Substitutions in a minibinder against a bacterial histone family DNA-binding protein

The target is a bacterial histone family DNA-binding protein: MFTKAQFVDELKNALPDVLTTKVEAEKTFDAFCAILAKGIESDEGVRLPGVGSFSLKQRPAREGRNPQTGKAIKIPAKRAVKFATAKGLDEALNK

The starting binder is: SNEGESEGERERRRRERMRINFHLLLGMMAIALFKMNPNVSERKKRALRRYLERLLREAEKIDPELARDVREAIEALN

All structures and outcomes here are computed predictions, not measurements.

Step 1. Problem: Rate A32D+Y51W as a modification to the starting binder's binding. Solution: Very harmful, most likely. Binder Ala32 lies against target Ala31 and Phe32, and binder Tyr51 against target Ala14 and Leu15, but the variant cannot be placed reliably. Burying aspartate in a nonpolar patch is a plausible cause, although neither substitution is isolated here. The starting binder remains the parent sequence, the best design so far.

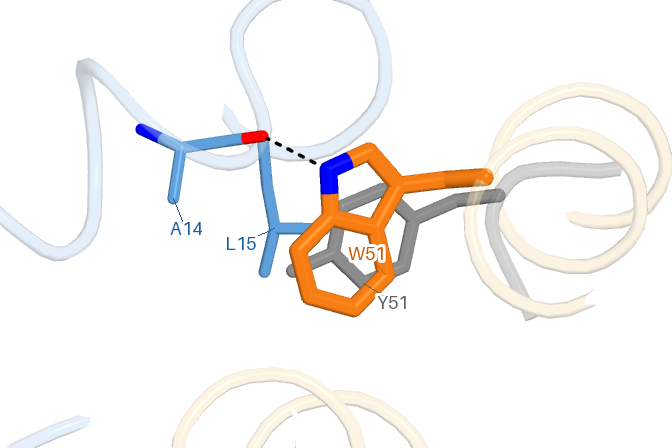
Y51W is shown near target Ala14 and Leu15, with the old side chain gray, the new one orange and target residues blue. Each close-up shows one of several predicted models, with close polar atoms joined by dashes; the text follows the consensus of the predictions, so the two can differ.

Step 2. Problem: In the computational model, does L26F tighten or loosen the complex? Solution: Neither; the modelled complex is about as tight as before. Binder Leu26 touches target Leu11, while phenylalanine also reaches Phe7, Glu10 and Ala14. Losses elsewhere, including the hydrogen bond from binder Asn21 to the target Gly50 backbone, may offset that gain. The parent sequence keeps Leu26.

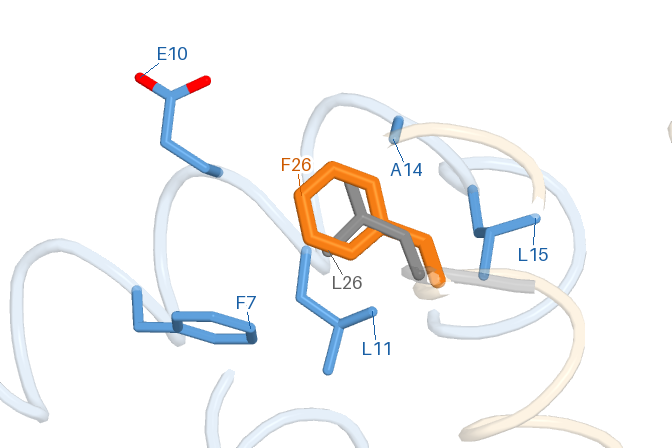
L26F is shown with target Phe7, Glu10, Leu11 and Ala14.

Step 3. Problem: What would you expect if A30I+Y51F were tested against the target? Solution: Expect weaker binding, likely. Binder Ala30 only grazes target Leu15 and Thr28. Isoleucine adds branched bulk there, while Y51F removes a hydroxyl beside target Ala14 and Leu15. The variant has no dependable bound arrangement, so contacts cannot show which matters. Neither is kept.

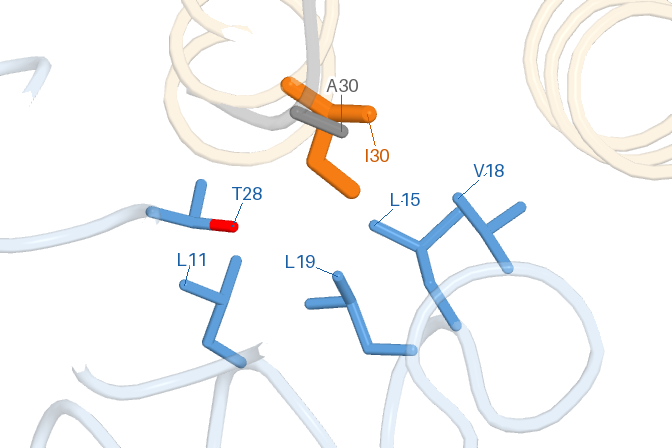
A30I is shown with target Leu15, Val18, Leu19 and Thr28.

Step 4. Problem: True or false: R10D+A47Y would outperform the parent sequence in binding. Solution: False, it is predicted to underperform. Binder Arg10 has no lasting target contact, and binder Ala47, on helix 2, rests against target Asp17. The variant's placement is uncertain, leaving both the charge reversal and the bulky ring as possible causes. Both are dropped.

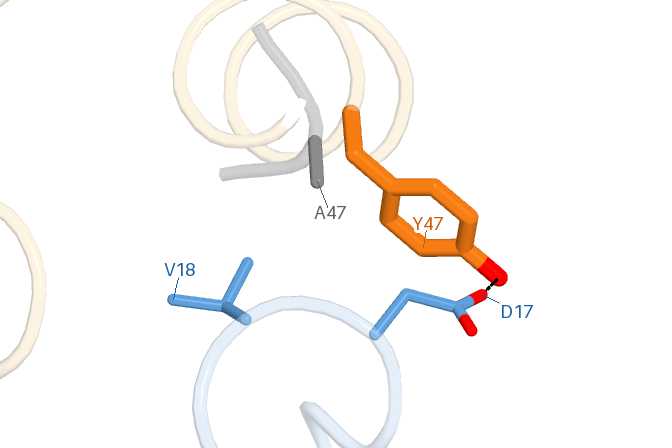
A47Y is shown beside target Asp17 and Val18.

Step 5. Problem: Rate L33Y as a modification to binding. Solution: Beneficial, most likely. Binder Leu33, on helix 1, meets target Lys27 and Thr28. Tyrosine keeps these partners and extends to Leu19 in a target loop, suggesting that its longer, flat side chain usefully spans helix and loop. Binder Lys44 also settles against target Val18. L33Y enters the parent sequence.

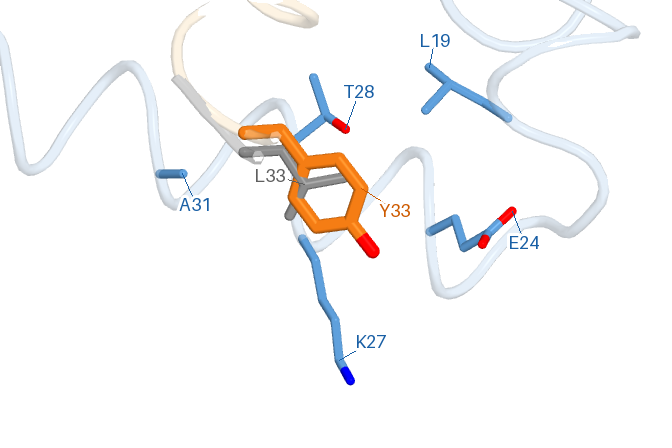
L33Y is shown with target Leu19, Lys27 and Thr28.

Step 6. Problem: In the model, does F22Y+Y33S tighten or loosen the complex? Solution: It loosens the modelled complex. At binder position 22, packing against target Phe2 and Glu10 gives way to a hydrogen bond with Glu10. Binder Ser33 hydrogen-bonds to target Thr28 but no longer reaches Leu19 or Lys27. The new polar bonds apparently fail to repay the lost packing, though each substitution's share is unknown. The parent sequence stands.

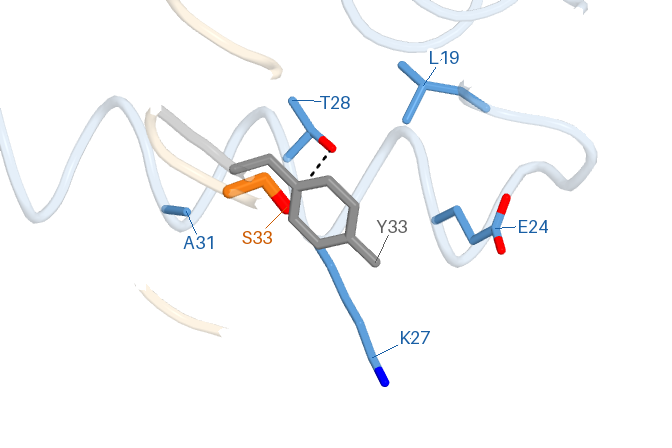
Y33S is shown with target Leu19, Lys27 and Thr28.

Step 7. Problem: What would you expect if Y51W alone were applied to the parent sequence? Solution: Expect stronger binding, probably. Binder Trp51 preserves tyrosine's packing against target Ala14 and Leu15 and adds a hydrogen bond to the Ala14 backbone, presumably through its ring NH. Binder Leu48 also gains contact with target Val18. Y51W is carried forward. This points to A32D as the trouble in step 1, although the parent sequence differs.

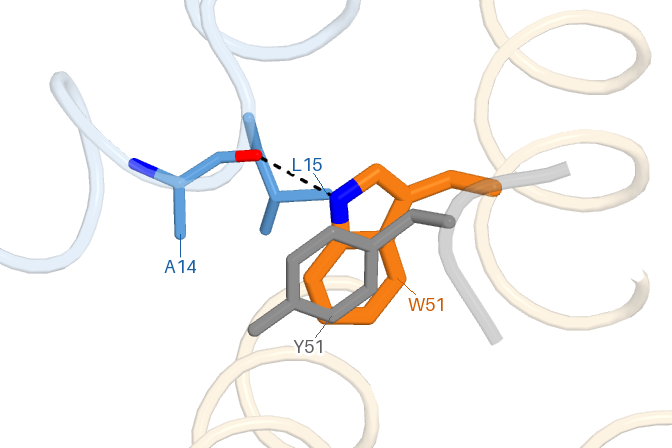
Y51W is shown beside target Ala14 and Leu15.

Step 8. Problem: True or false: A30R+A32L+D69K+E72D would bind better than the parent sequence. Solution: False, it is predicted to underperform badly. No reliable complex emerges. Arginine and leucine may crowd the spaces where binder Ala30 faces target Leu15 and Thr28 and binder Ala32 meets target Ala31. D69K puts a positive charge in place of the salt-bridge partner of target Arg47, while binder Glu72 has no regular partner. The blame cannot be divided, and all are discarded.

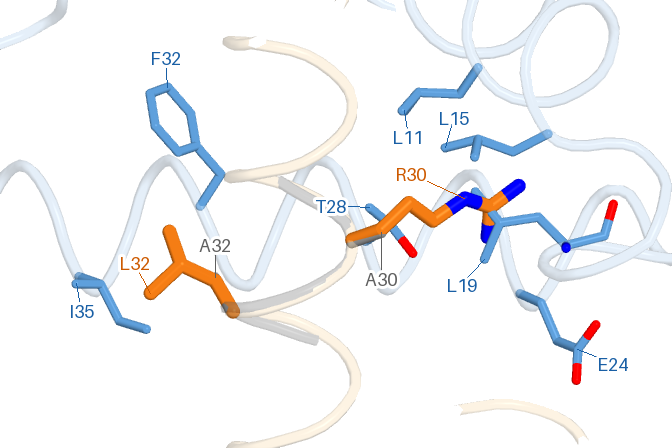
A32L and A30R, with the variant laid onto the parent sequence's pose, are shown near target Leu15, Thr28, Phe32 and Ile35.

Step 9. Problem: Rate R17K+A30E as a modification to binding. Solution: Very harmful, most likely. Binder position 17 makes no persistent target contact with either side chain. Binder Glu30 reaches target Val18, Leu19 and Thr28 and hydrogen-bonds to Thr28, but placing a charge in such nonpolar surroundings probably costs more than it earns. The variant also loses a salt bridge between binder Glu11 and target Lys95, and the contact of binder Tyr33 with target Leu19. Neither substitution is kept.

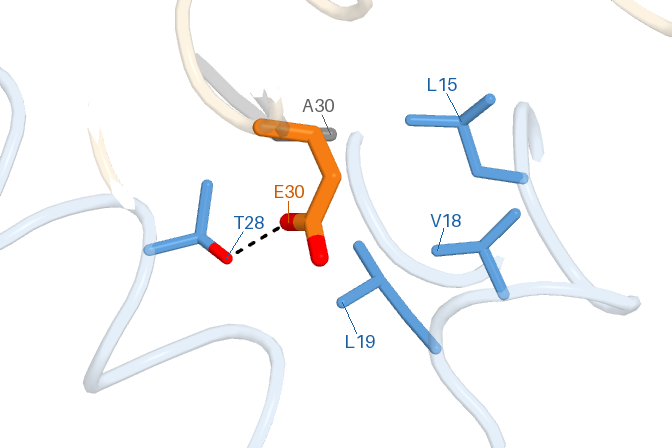
A30E is shown with target Leu15, Val18, Leu19 and Thr28.

Step 10. Problem: In the model, does A30V+A47K tighten or loosen the complex? Solution: It tightens the modelled complex. Binder Val30 sits against target Leu19 and Thr28, where alanine hardly reaches the surface, so modest nonpolar bulk may fit well. Binder Lys47 keeps the contact with target Asp17 and may offer a complementary charge, though no salt bridge appears. Either could be responsible, and both join the parent sequence.

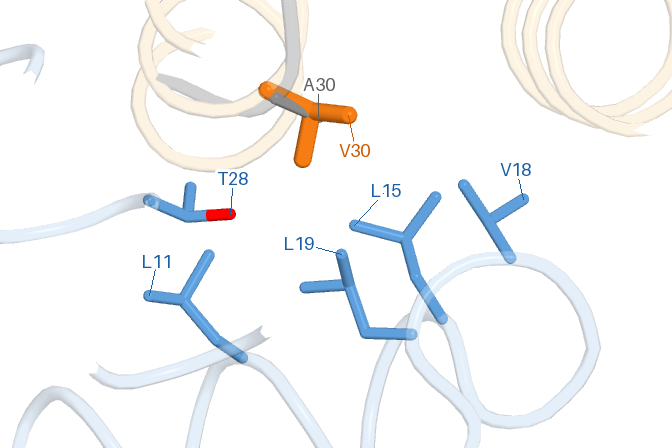
A30V is shown with target Leu15, Val18, Leu19 and Thr28.

Step 11. Problem: What would you expect if L26Y+L48I were tested against the target? Solution: Expect weaker binding, likely. Binder Tyr26 keeps target Leu11 and trades Glu10 for Phe7 and Ala14, while binder Ile48 leans on target Val18. Meanwhile binder Phe22, Val30 and Tyr33 lose target Glu10, Thr28 and Leu19, respectively. The local gains may come at the expense of helix 1's overall fit. The parent sequence is unchanged.

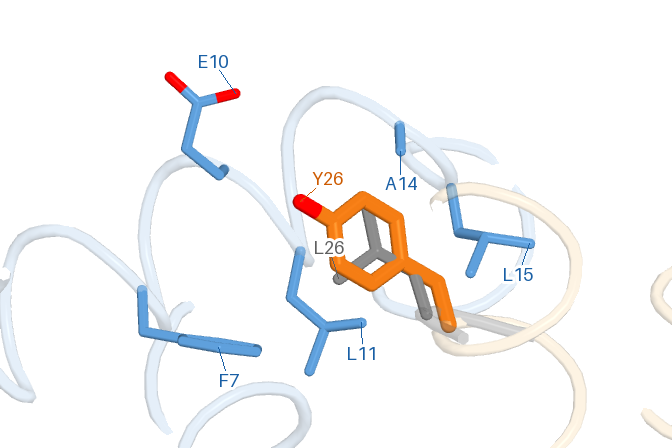
L26Y is shown with target Phe7, Glu10, Leu11 and Ala14.

Step 12. Problem: True or false: M18N+N21L+L48F+W51Y would outperform the parent sequence in binding. Solution: True, it is predicted to outperform it. Binder Leu21 exchanges asparagine's backbone hydrogen bond to target Pro49 for packing across Pro49 and Gly50. Binder Phe48 covers target Leu15 and Val18, which leucine only brushes. Binder Tyr51 keeps its packing but gives up the hydrogen bond to target Ala14, and binder position 18 has no steady partner before or after. Better nonpolar coverage plausibly explains the gain, though no substitution is isolated. All are carried forward.

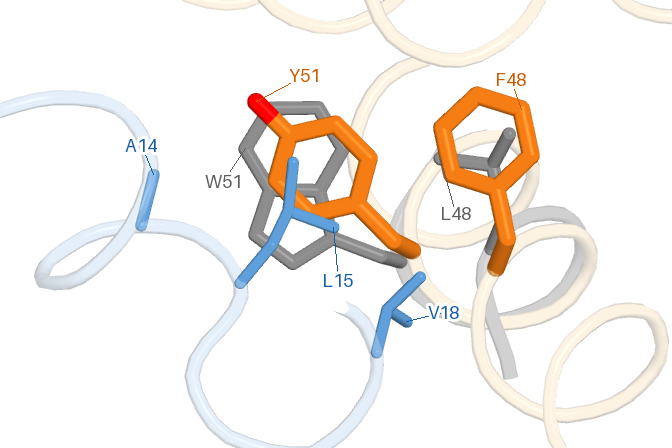
W51Y and L48F are shown with target Ala14, Leu15 and Val18.

Step 13. Problem: Rate L25I as a modification to binding. Solution: Harmful, most likely. Binder Leu25 presses against target Phe32, whereas isoleucine loses that contact and merely skims target Leu48 and Pro49. The two side chains are the same size, so shape is the likely cause: branching nearer the backbone seems to leave the aromatic ring out of reach. Leu25 stays.

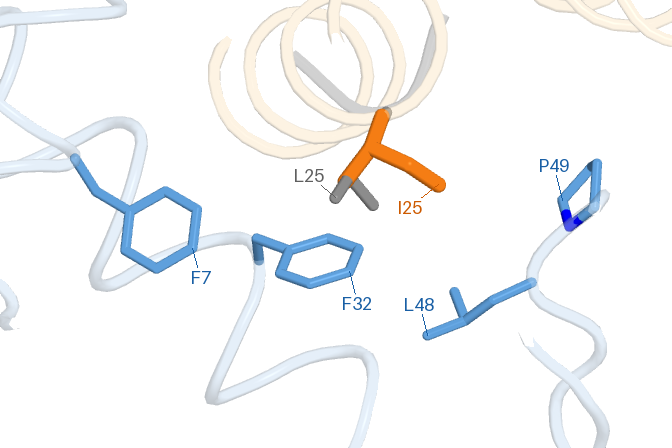
L25I is shown with target Phe7, Phe32, Leu48 and Pro49.

Step 14. Problem: In the model, does L21S tighten or loosen the complex? Solution: It greatly loosens the modelled complex. Small, polar serine scarcely reaches target Pro49 and Gly50, which binder Leu21 covers. Binder Phe22 and Leu26 also lose target Glu10, and binder Phe34 loses target Val18. Leucine on this loop may therefore help seat the whole helix. The parent sequence retains it.

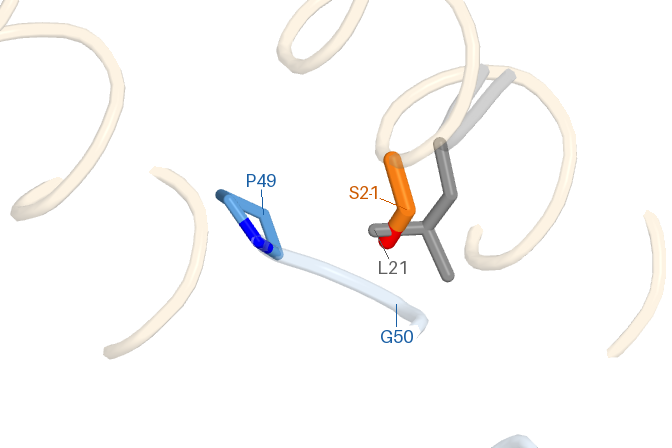
L21S is shown beside target Pro49 and Gly50.

Step 15. Problem: What would you expect if F34W were applied to the binder? Solution: Expect much weaker binding, likely. Binder Phe34 rests on target Val18, and the tryptophan variant yields no trustworthy bound structure. The larger ring may not fit, but there are no contacts to confirm this. Phe34 is retained.

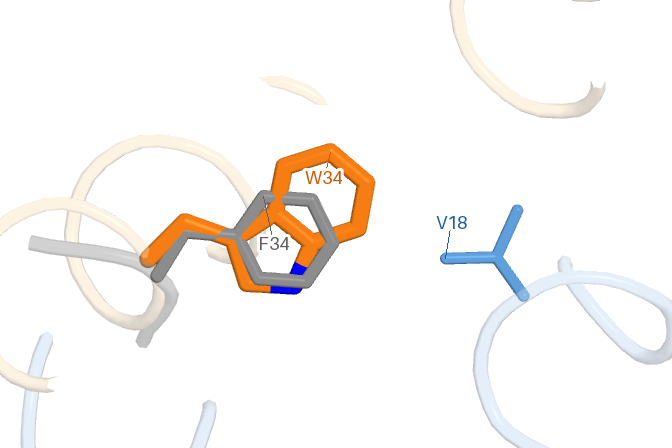
F34W is shown beside target Val18.

Step 16. Problem: True or false: D69W would outperform the parent sequence in binding. Solution: False, it is predicted to underperform. Binder Asp69, on helix 3, forms a salt bridge with target Arg47 and touches Pro49. Tryptophan covers target Pro49 and Gly50, but the salt bridge disappears and binder Leu21 loses its contact with Pro49. The ring seems to compete for surface already covered while sacrificing a charge pair. Asp69 stays.

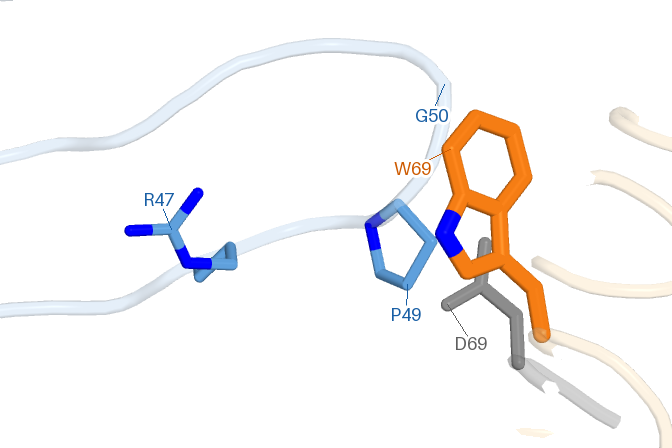
D69W is shown with target Arg47, Pro49 and Gly50.

The best design overall comes from step 12. It carries M18N+N21L+A30V+L33Y+A47K+L48F relative to the start and is predicted to bind far better, with a confidently modelled interface.

Its sequence is: SNEGESEGERERRRRERNRILFHLLLGMMVIAYFKMNPNVSERKKRKFRRYLERLLREAEKIDPELARDVREAIEALN

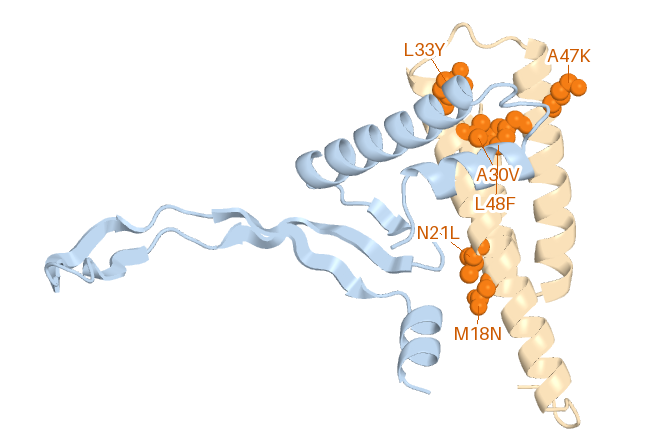
The whole final complex is shown with the target pale blue, the binder pale orange and side chains that differ from the start as orange spheres.

The predictions favor a mostly nonpolar binder face with charge pairs at its edges. On helix 1, they favor Leu21 over target Pro49 and Gly50, Leu25 against target Phe32, Tyr33 spanning target Leu19, Lys27 and Thr28, and Phe34 on target Val18. Binder Met29 meets target Phe7, Leu11, Phe29 and Phe32, though alternatives there are untested. Small nonpolar side chains appear to suit binder positions 30 and 32, valine and alanine respectively, on evidence from combined substitutions only.

On helix 2, the favored designs place aromatic rings at positions 48 and 51 over target Ala14, Leu15 and Val18, with tyrosine or tryptophan serving at 51. They also put binder Lys47 beside target Asp17 and keep the salt bridges from binder Lys44 to target Glu24 and from binder Asp69 to target Arg47.

The predictions disfavor binder variants with a charge at 30 or 32, serine at 21 or 33, isoleucine at 25, or tryptophan at 34 or 69. They also caution against judging a side chain by its new contacts alone, since these can come with lost packing elsewhere.